The target is a MORN repeat protein from Tenacibaculum: MRTVFILLFVFSSVNILAQKTTWYDNNWKEVKQTEAVFYVPMPKKVKNGYWIVKFYKNGNRYLEGYSSNSKINNELFEGIVNYYDIHGALSKKVSYKNGIINGPKRTYFKTGELQSLGRFKNGKENGVWKTFYKNGKIKTRGKYKDGEKVGIWKTFYKNVY

The starting binder is a nanobody (VHH), numbered sequentially along its chain: QVQLQESGGGLVQAGGSLRLSCAASGRTFFIIGMGWYRQAPGKERELVATINFAGSTNYADSVRGRFTIARDNAKNTVYLQMNSLNPEDTAVYYCNAKAYSGETGADYYYWGQGTQVTVSS

This is the structural model for those sequences.
Amino acid sequence: MRTVFILLFVFSSVNILAQKTTWYDNNWKEVKQTEAVFYVPMPKKVKNGYWIVKFYKNGNRYLEGYSSNSKINNELFEGIVNYYDIHGALSKKVSYKNGIINGPKRTYFKTGELQSLGRFKNGKENGVWKTFYKNGKIKTRGKYKDGEKVGIWKTFYKNVY
Amino acid sequence: QVQLQESGGGLVQAGGSLRLSCAASGRTFFIIGMGWYRQAPGKERELVATINFAGSTNYADSVRGRFTIARDNAKNTVYLQMNSLNPEDTAVYYCNAKAYSGETGADYYYWGQGTQVTVSS
Repeated sequence: MRTVFILLFVFSSVNILAQKTTWYDNNWKEVKQTEAVFYVPMPKKVKNGYWIVKFYKNGNRYLEGYSSNSKINNELFEGIVNYYDIHGALSKKVSYKNGIINGPKRTYFKTGELQSLGRFKNGKENGVWKTFYKNGKIKTRGKYKDGEKVGIWKTFYKNVY
Repeated sequence: QVQLQESGGGLVQAGGSLRLSCAASGRTFFIIGMGWYRQAPGKERELVATINFAGSTNYADSVRGRFTIARDNAKNTVYLQMNSLNPEDTAVYYCNAKAYSGETGADYYYWGQGTQVTVSS
């Protein structure tokens, strides 16, 4: 059990000073603001690590999550990282351990319904994986082991009605 | 919490100009965007202009070409330059800010107390 202390570590100032924000192109190379499609505020120091947020240039979030370091684009994410599309819709939730995908992953249709659910172990798909139709009914189900499909994979077709 | 302090309102003759300022202070992780709204007597509050951190702007049709919004990100301050004012621009002007709080996934909106702009004919 972990207590998440969401401390506003002292960004207190009369002016709410903008920390150094960095700007990135579509390949995540640091560029001038005029060439950027993303921007990243300085990571916010929290207990034992940093809260990371990255924005599309339009101000919508691209991702947010906790990292044990502050190295933008070389983060050591820990726990759940949320990813969003350019219109602000949640697109996926990905679990990390020491910067490597590990644990549950969920993806969502643009309209918000669960699209897929599965797990990773040390960066590779592992265990039961499911995909869904927008109406919530299962579309596919099967297992991975060490990133490879194993056993029988079932496809469930929509009813005509 | 974020506090917004407007300044620069007042009385001006038609055809004149005013510049409004609004400084944000207090505690938040990041201010995503800032803007100006106005409310004339008997009317609903309406958007005037917004500007995001990257400098992208949006204007109400009624002010486009006459008003210019600008933002100083280092000072967390937004400005509204109002030119060619007419009596229909008379209203209380409110500063607004959209702040990212972090871990909660929620954005918060903050409002200033407002500054009166009066345009006489």

Every structure and binding outcome here is a computed prediction, with no affinity measurement behind it.

Q: In the binder, F30 (CDR1) lies against target Y39, P41 and F55, N52 (CDR2) hydrogen-bonds to the backbone of target K57 and N58, and G55 (CDR2) has no lasting contact. In what direction, if any, would F30W+N52Y+G55H move predicted binding?

A: Sharply downward. The variant cannot be placed reliably on the target. Three larger side chains may crowd the interface, though their effects cannot be separated. The starting design remains the parent, the best design so far.

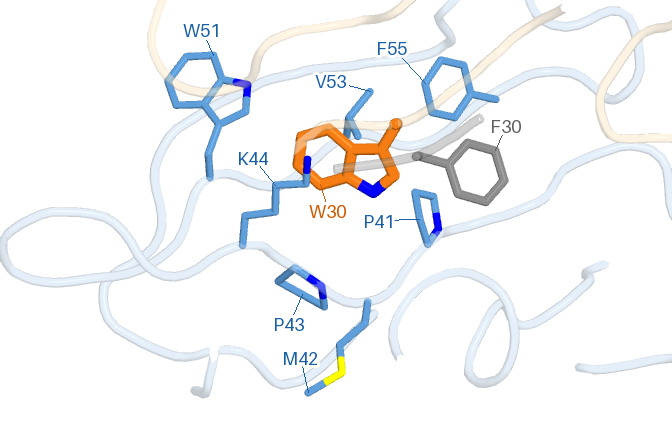
F30W near target P41, V53 and F55, with the old side chain gray, the new one orange and target residues blue. Each close-up shows one of several predicted models, with close polar atoms joined by dashes; the text follows the consensus of the predictions, so the two can differ.

Q: In CDR1, R27 makes no regular contact and I31 grazes target I16. Y100 (CDR3) hydrogen-bonds to target W51 and E64 and rests against W51, V53, F55 and R61. What's the likely effect of R27P+I31L+Y100F?

A: Likely a large loss in binding, with no dependable pose. Phenylalanine lacks tyrosine's hydrogen-bonding hydroxyl, which may matter, but proline could also distort CDR1.

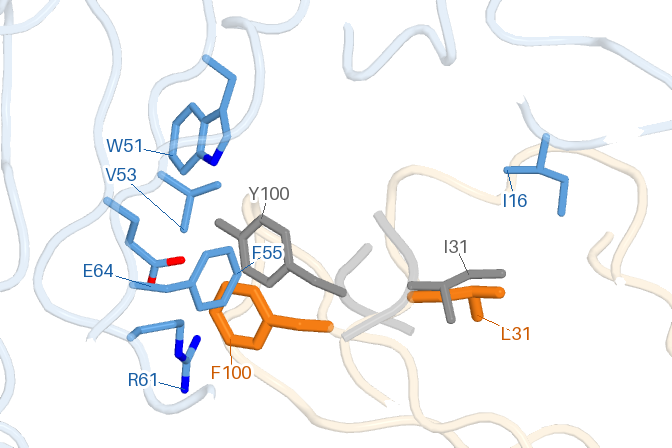
Y100F and I31L overlaid on the parent's pose, near target I16, W51 and E64.

Q: Would I31P+G55R+Y100K disrupt binding, given I31's faint contact, G55's lack of a partner and Y100's many interactions?

A: Yes, severe disruption is predicted. The binder sits differently, with K100 only brushing target W28 and Y62, while P31 and R55 find no stable partner. Losing the aromatic ring is one plausible cause.

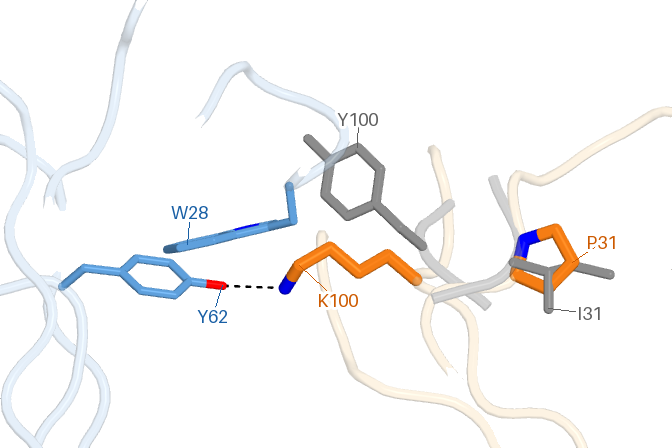
Y100K and I31P, with the old binder overlaid on the new pose, near target W28 and Y62.

Q: S56 (CDR2) has no consistent contact. In CDR3, G105 hydrogen-bonds through its backbone to target R61, which A106 skims. Does S56D+G105R+A106R compromise binding relative to the parent?

A: No, it's a predicted improvement, and this variant becomes the parent. R105 keeps the backbone bond and adds contact with target W51 and E64. D56 lightly meets target K57, and R106 still only skims R61. Binder N52 loses its bond to target N58, and binder E103 no longer rests on W51. Arginine suits an aromatic ring beside an acid, so R105 may contribute most, though it is not tested alone.

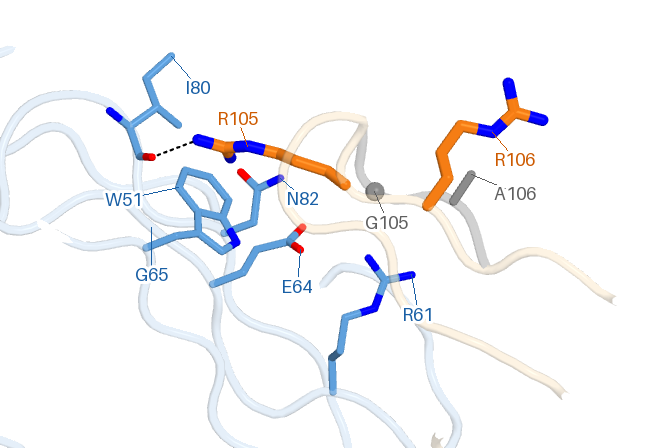
G105R and A106R near target W51, R61 and E64.

Q: T28 (CDR1) grazes target L17, F53 (CDR2) nestles against target T21, W23 and Y39, and D56 is just within reach of target K57. Which way, if any, would T28D+F53R+D56N move predicted binding?

A: Steeply downward, leaving no credible pose. Trading F53's ring for a charged chain on a largely aromatic patch is a possible cause.

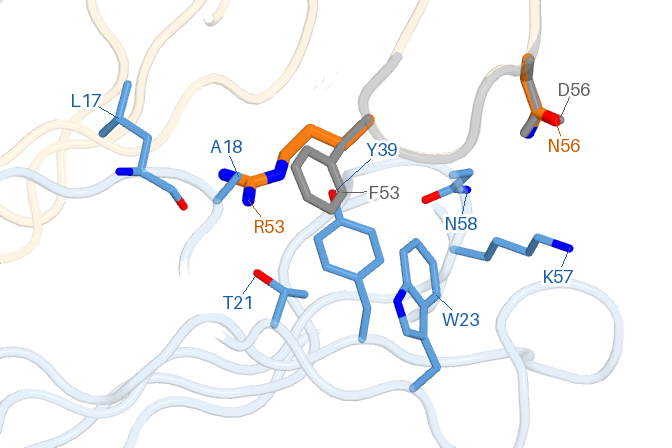
F53R and D56N overlaid on the parent's pose, near target W23, Y39 and K57.

Q: F30 spans target Y39, P41 and F55. What's the likely effect of F30I?

A: Likely a loss in binding. I30 keeps P41 and F55 but loses Y39, the binder shifts, and its F29 leaves target K44, W51 and V53. Hydrophobicity alone seems insufficient here, and the ring's reach and flat shape probably matter.

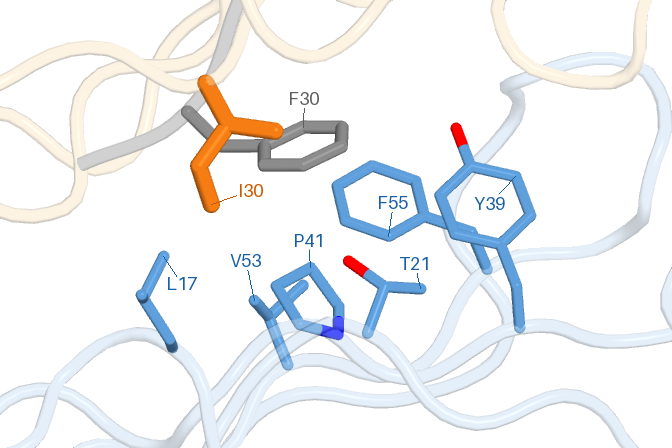
F30I near target Y39, P41 and F55.

Q: In CDR1, T28 has only slight contact with target L17, and G33 has no steady partner. Would T28D+G33E disrupt binding?

A: No, it is predicted to enhance binding, and both swaps pass into the new parent. D28 forms a salt bridge with target K44, while E33 finds no regular partner. The charge pair is the visible explanation, though an indirect effect of E33 remains possible. Binder F29 again leaves K44, W51 and V53, so those contacts appear dispensable.

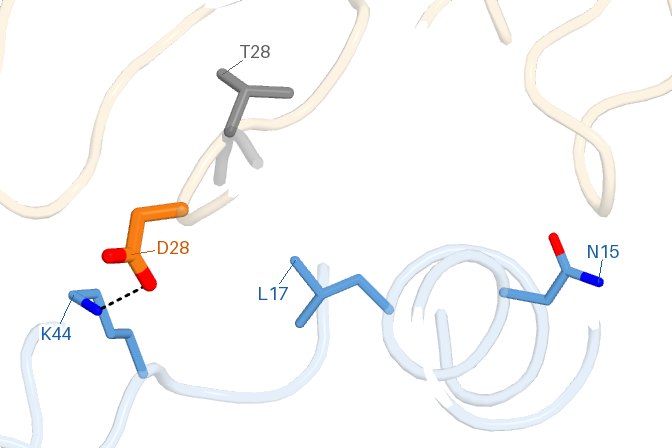
T28D near target N15, L17 and K44.

Q: F30 covers target Y39, P41 and F55, F53 covers target T21, W23 and Y39, and D107 (CDR3) forms a salt bridge with target R61. Does F30Y+F53K+D107Y compromise binding relative to the parent?

A: Yes, heavily, in the prediction, and no trustworthy pose emerges. The variant gives up both F53's ring and D107's charge, and either loss could contribute, as could the hydroxyl on Y30.

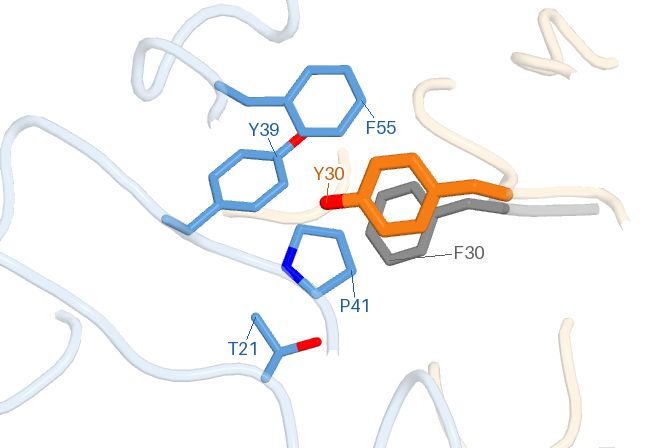
F30Y overlaid on the parent's pose, near target T21, Y39, P41 and F55.

Q: E103 (CDR3) just brushes target K44. In what direction, if any, would E103R move predicted binding?

A: No real direction; it stays about level, and the parent keeps E103. R103 makes no lasting contact. Tolerance of a charge reversal suggests that this side chain contributes little.

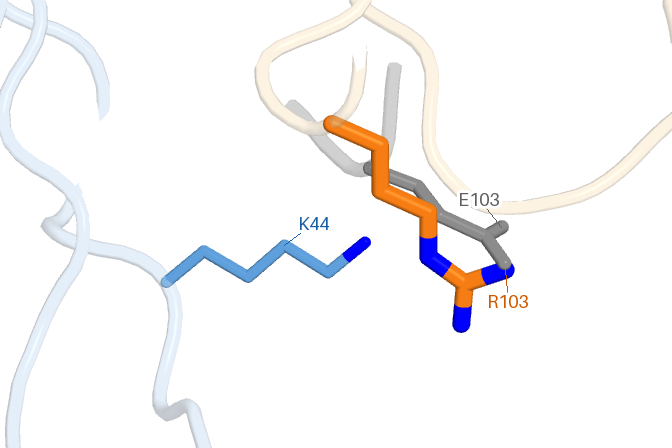
E103R near target K44.

Q: K98 (CDR3) makes glancing contact with target N60. What's the likely effect of K98Y?

A: Likely a major loss in binding, with no reliable placement. So faint a contact does not explain the result. Lysine may support the loop's shape, or the rigid ring may not fit.

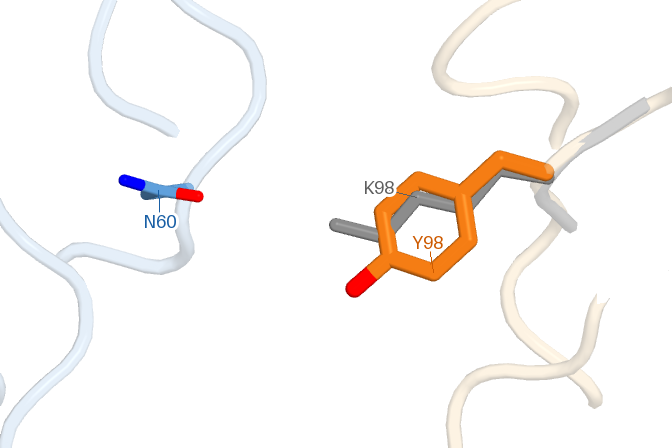
K98Y overlaid on the parent's pose, near target N60.

Q: F53 sits against target T21, W23 and Y39. Y100 hydrogen-bonds to target W51 and E64 and leans on V53, F55 and R61. Would F53W+Y100S disrupt binding?

A: Yes, the model indicates severe disruption and settles on no clear pose. Serine has a hydroxyl but lacks tyrosine's reach and surface, while tryptophan may be too bulky at 53. Either could be responsible.

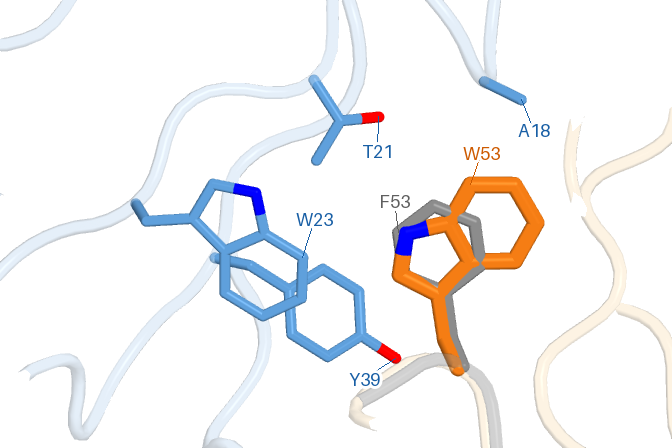
F53W overlaid on the parent's pose, near target T21, W23 and Y39.

Q: A54 (CDR2) touches target W23 and K57 and hydrogen-bonds through its backbone to Q33. Y100 holds the target patch around W51, and D107 pairs with target R61. Does A54G+Y100H+D107N compromise binding relative to the parent?

A: Yes, by a wide predicted margin. G54 only grazes its former partners, and N107 loses the salt bridge. H100 contacts R61 and still hydrogen-bonds to E64, but lets go of W51, V53 and F55. Binder N52 regains its bond to target N58, which apparently cannot offset the combined losses.

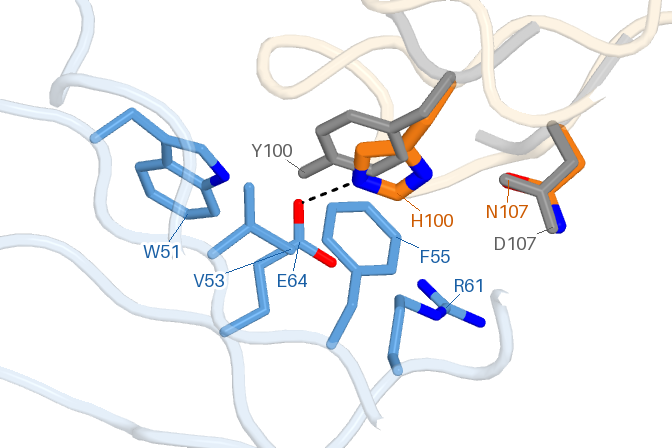
Y100H and D107N near target W51, F55, R61 and E64.

Q: N52 now only skims target K57 and N58, F53 rests on target T21, W23 and Y39, and R106 grazes target R61. Which way, if any, would N52V+F53W+R106D move predicted binding?

A: Far downward, without a convincing pose. F53W now appears in two variants with large predicted losses, which hints at a size limit, although other swaps accompany it in both.

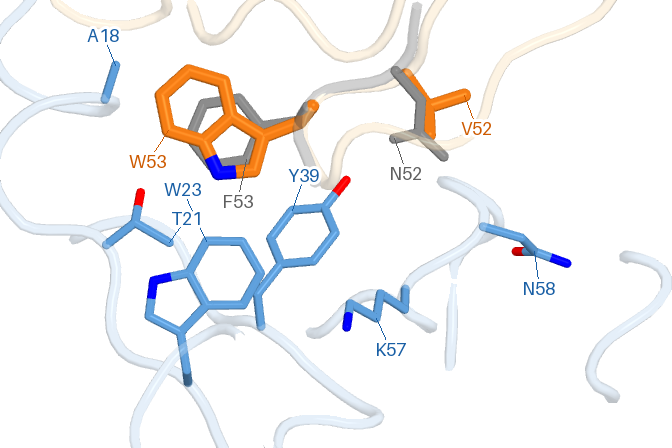
F53W and N52V near target W23, Y39, K57 and N58.

Q: I32 (CDR1) fits against target F55 and G59. What's the likely effect of I32M?

A: Likely a large loss in binding. M32 keeps F55 but loses G59, the binder moves, and its R105 loses the backbone bond to target R61. Compact, branched isoleucine probably seats the binder in a way that longer, more flexible methionine cannot.

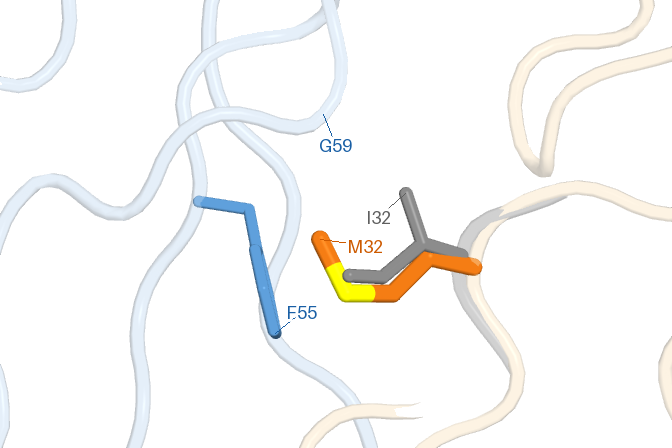
I32M, with the old binder overlaid on the new pose, near target F55 and G59.

Q: G102 (CDR3) has only light contact with target K44 and W51. Would G102F disrupt binding?

A: No, it enhances predicted binding and gives the new parent. F102 settles against target L17, K44, W51 and V53, much of the surface that binder F29 once covered. Burying these hydrophobic groups, including the lysine's carbon chain, apparently outweighs the loss of binder D107's salt bridge to target R61.

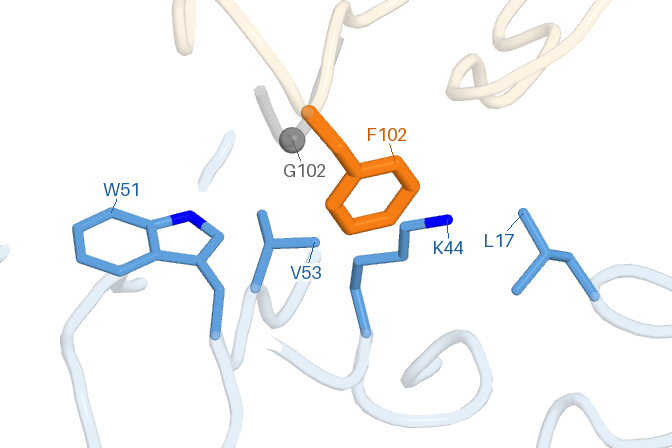
G102F near target L17, K44, W51 and V53.

Q: F102 covers target L17, K44, W51 and V53, while R105 lies on W51 and bonds through its backbone to target R61. Does F102G+R105G compromise binding relative to the parent?

A: Yes, a large drop is predicted. G102 merely brushes W51, and G105 retains only the backbone bond. Binder D28 gains some packing against K44, evidently too little to compensate. The side chains around W51 seem to supply what the backbone bond alone cannot.

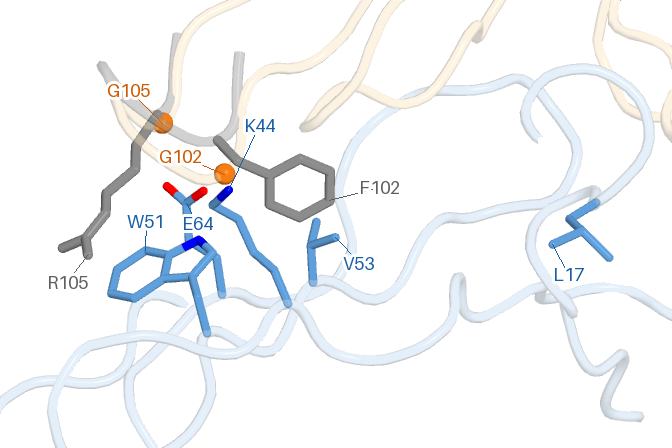
F102G and R105G near target L17, K44, W51, V53 and E64.

Q: F30 lies against target Y39, P41 and F55, and D107 now only grazes target R61. In what direction, if any, would F30Y+D107N move predicted binding?

A: Downward. Y30 keeps all three contacts and adds a hydrogen bond to target T21, while N107 loses touch with R61. These contacts do not readily explain the decline. Burying a hydroxyl may be costly, or D107's charge may help from a distance.

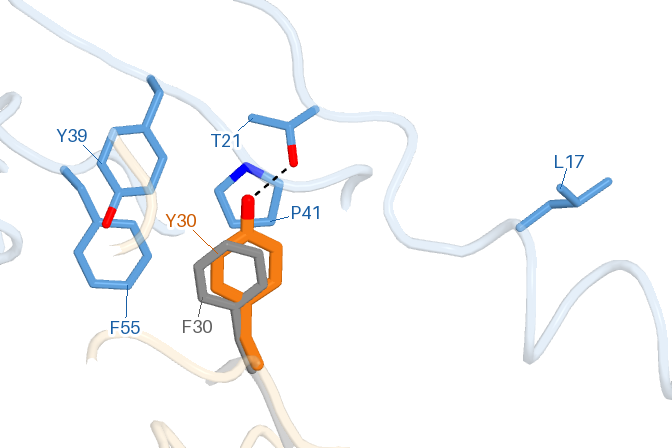
F30Y near target T21, Y39, P41 and F55.

The best design overall is the G102F variant, which carries T28D+G33E+S56D+G102F+G105R+A106R. It has a confidently modelled interface and is predicted to bind far better than the start.

Its sequence is: QVQLQESGGGLVQAGGSLRLSCAASGRDFFIIEMGWYRQAPGKERELVATINFAGDTNYADSVRGRFTIARDNAKNTVYLQMNSLNPEDTAVYYCNAKAYSFETRRDYYYWGQGTQVTVSS

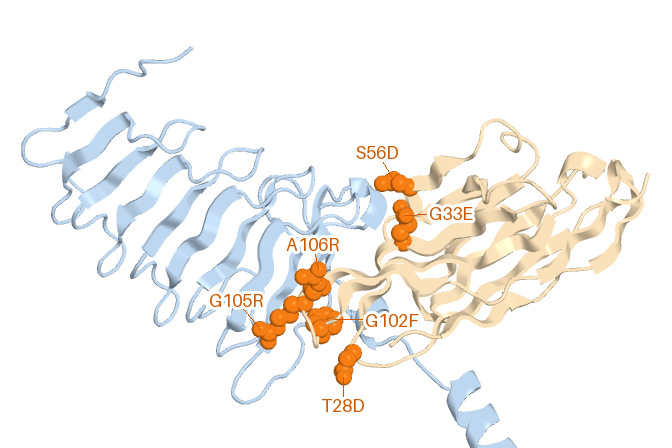
The final complex, with the target pale blue, the binder pale orange and side chains that differ from the start as orange spheres.

For this target, the predictions favor broad hydrophobic and aromatic coverage of its strands. Single swaps support phenylalanine at binder position 30, on target Y39, P41 and F55; isoleucine at 32, on F55 and G59; and phenylalanine at 102, on L17, K44, W51 and V53.

Combined swaps, less decisively, favor phenylalanine at binder position 53, on target T21, W23 and Y39; alanine at 54, beside W23 and K57; and tyrosine at 100, whose ring covers V53, F55 and R61 while it hydrogen-bonds to W51 and E64. The favored charges are aspartate at binder position 28, paired with target K44, and arginine at 105, against W51.

The predictions argue against isoleucine at binder position 30, methionine at 32, tyrosine at 98, and stripping both 102 and 105 to glycine. Every variant that replaces F53 or Y100 also fares far worse, though always with other swaps present. Position 103, by contrast, appears to accept either charge.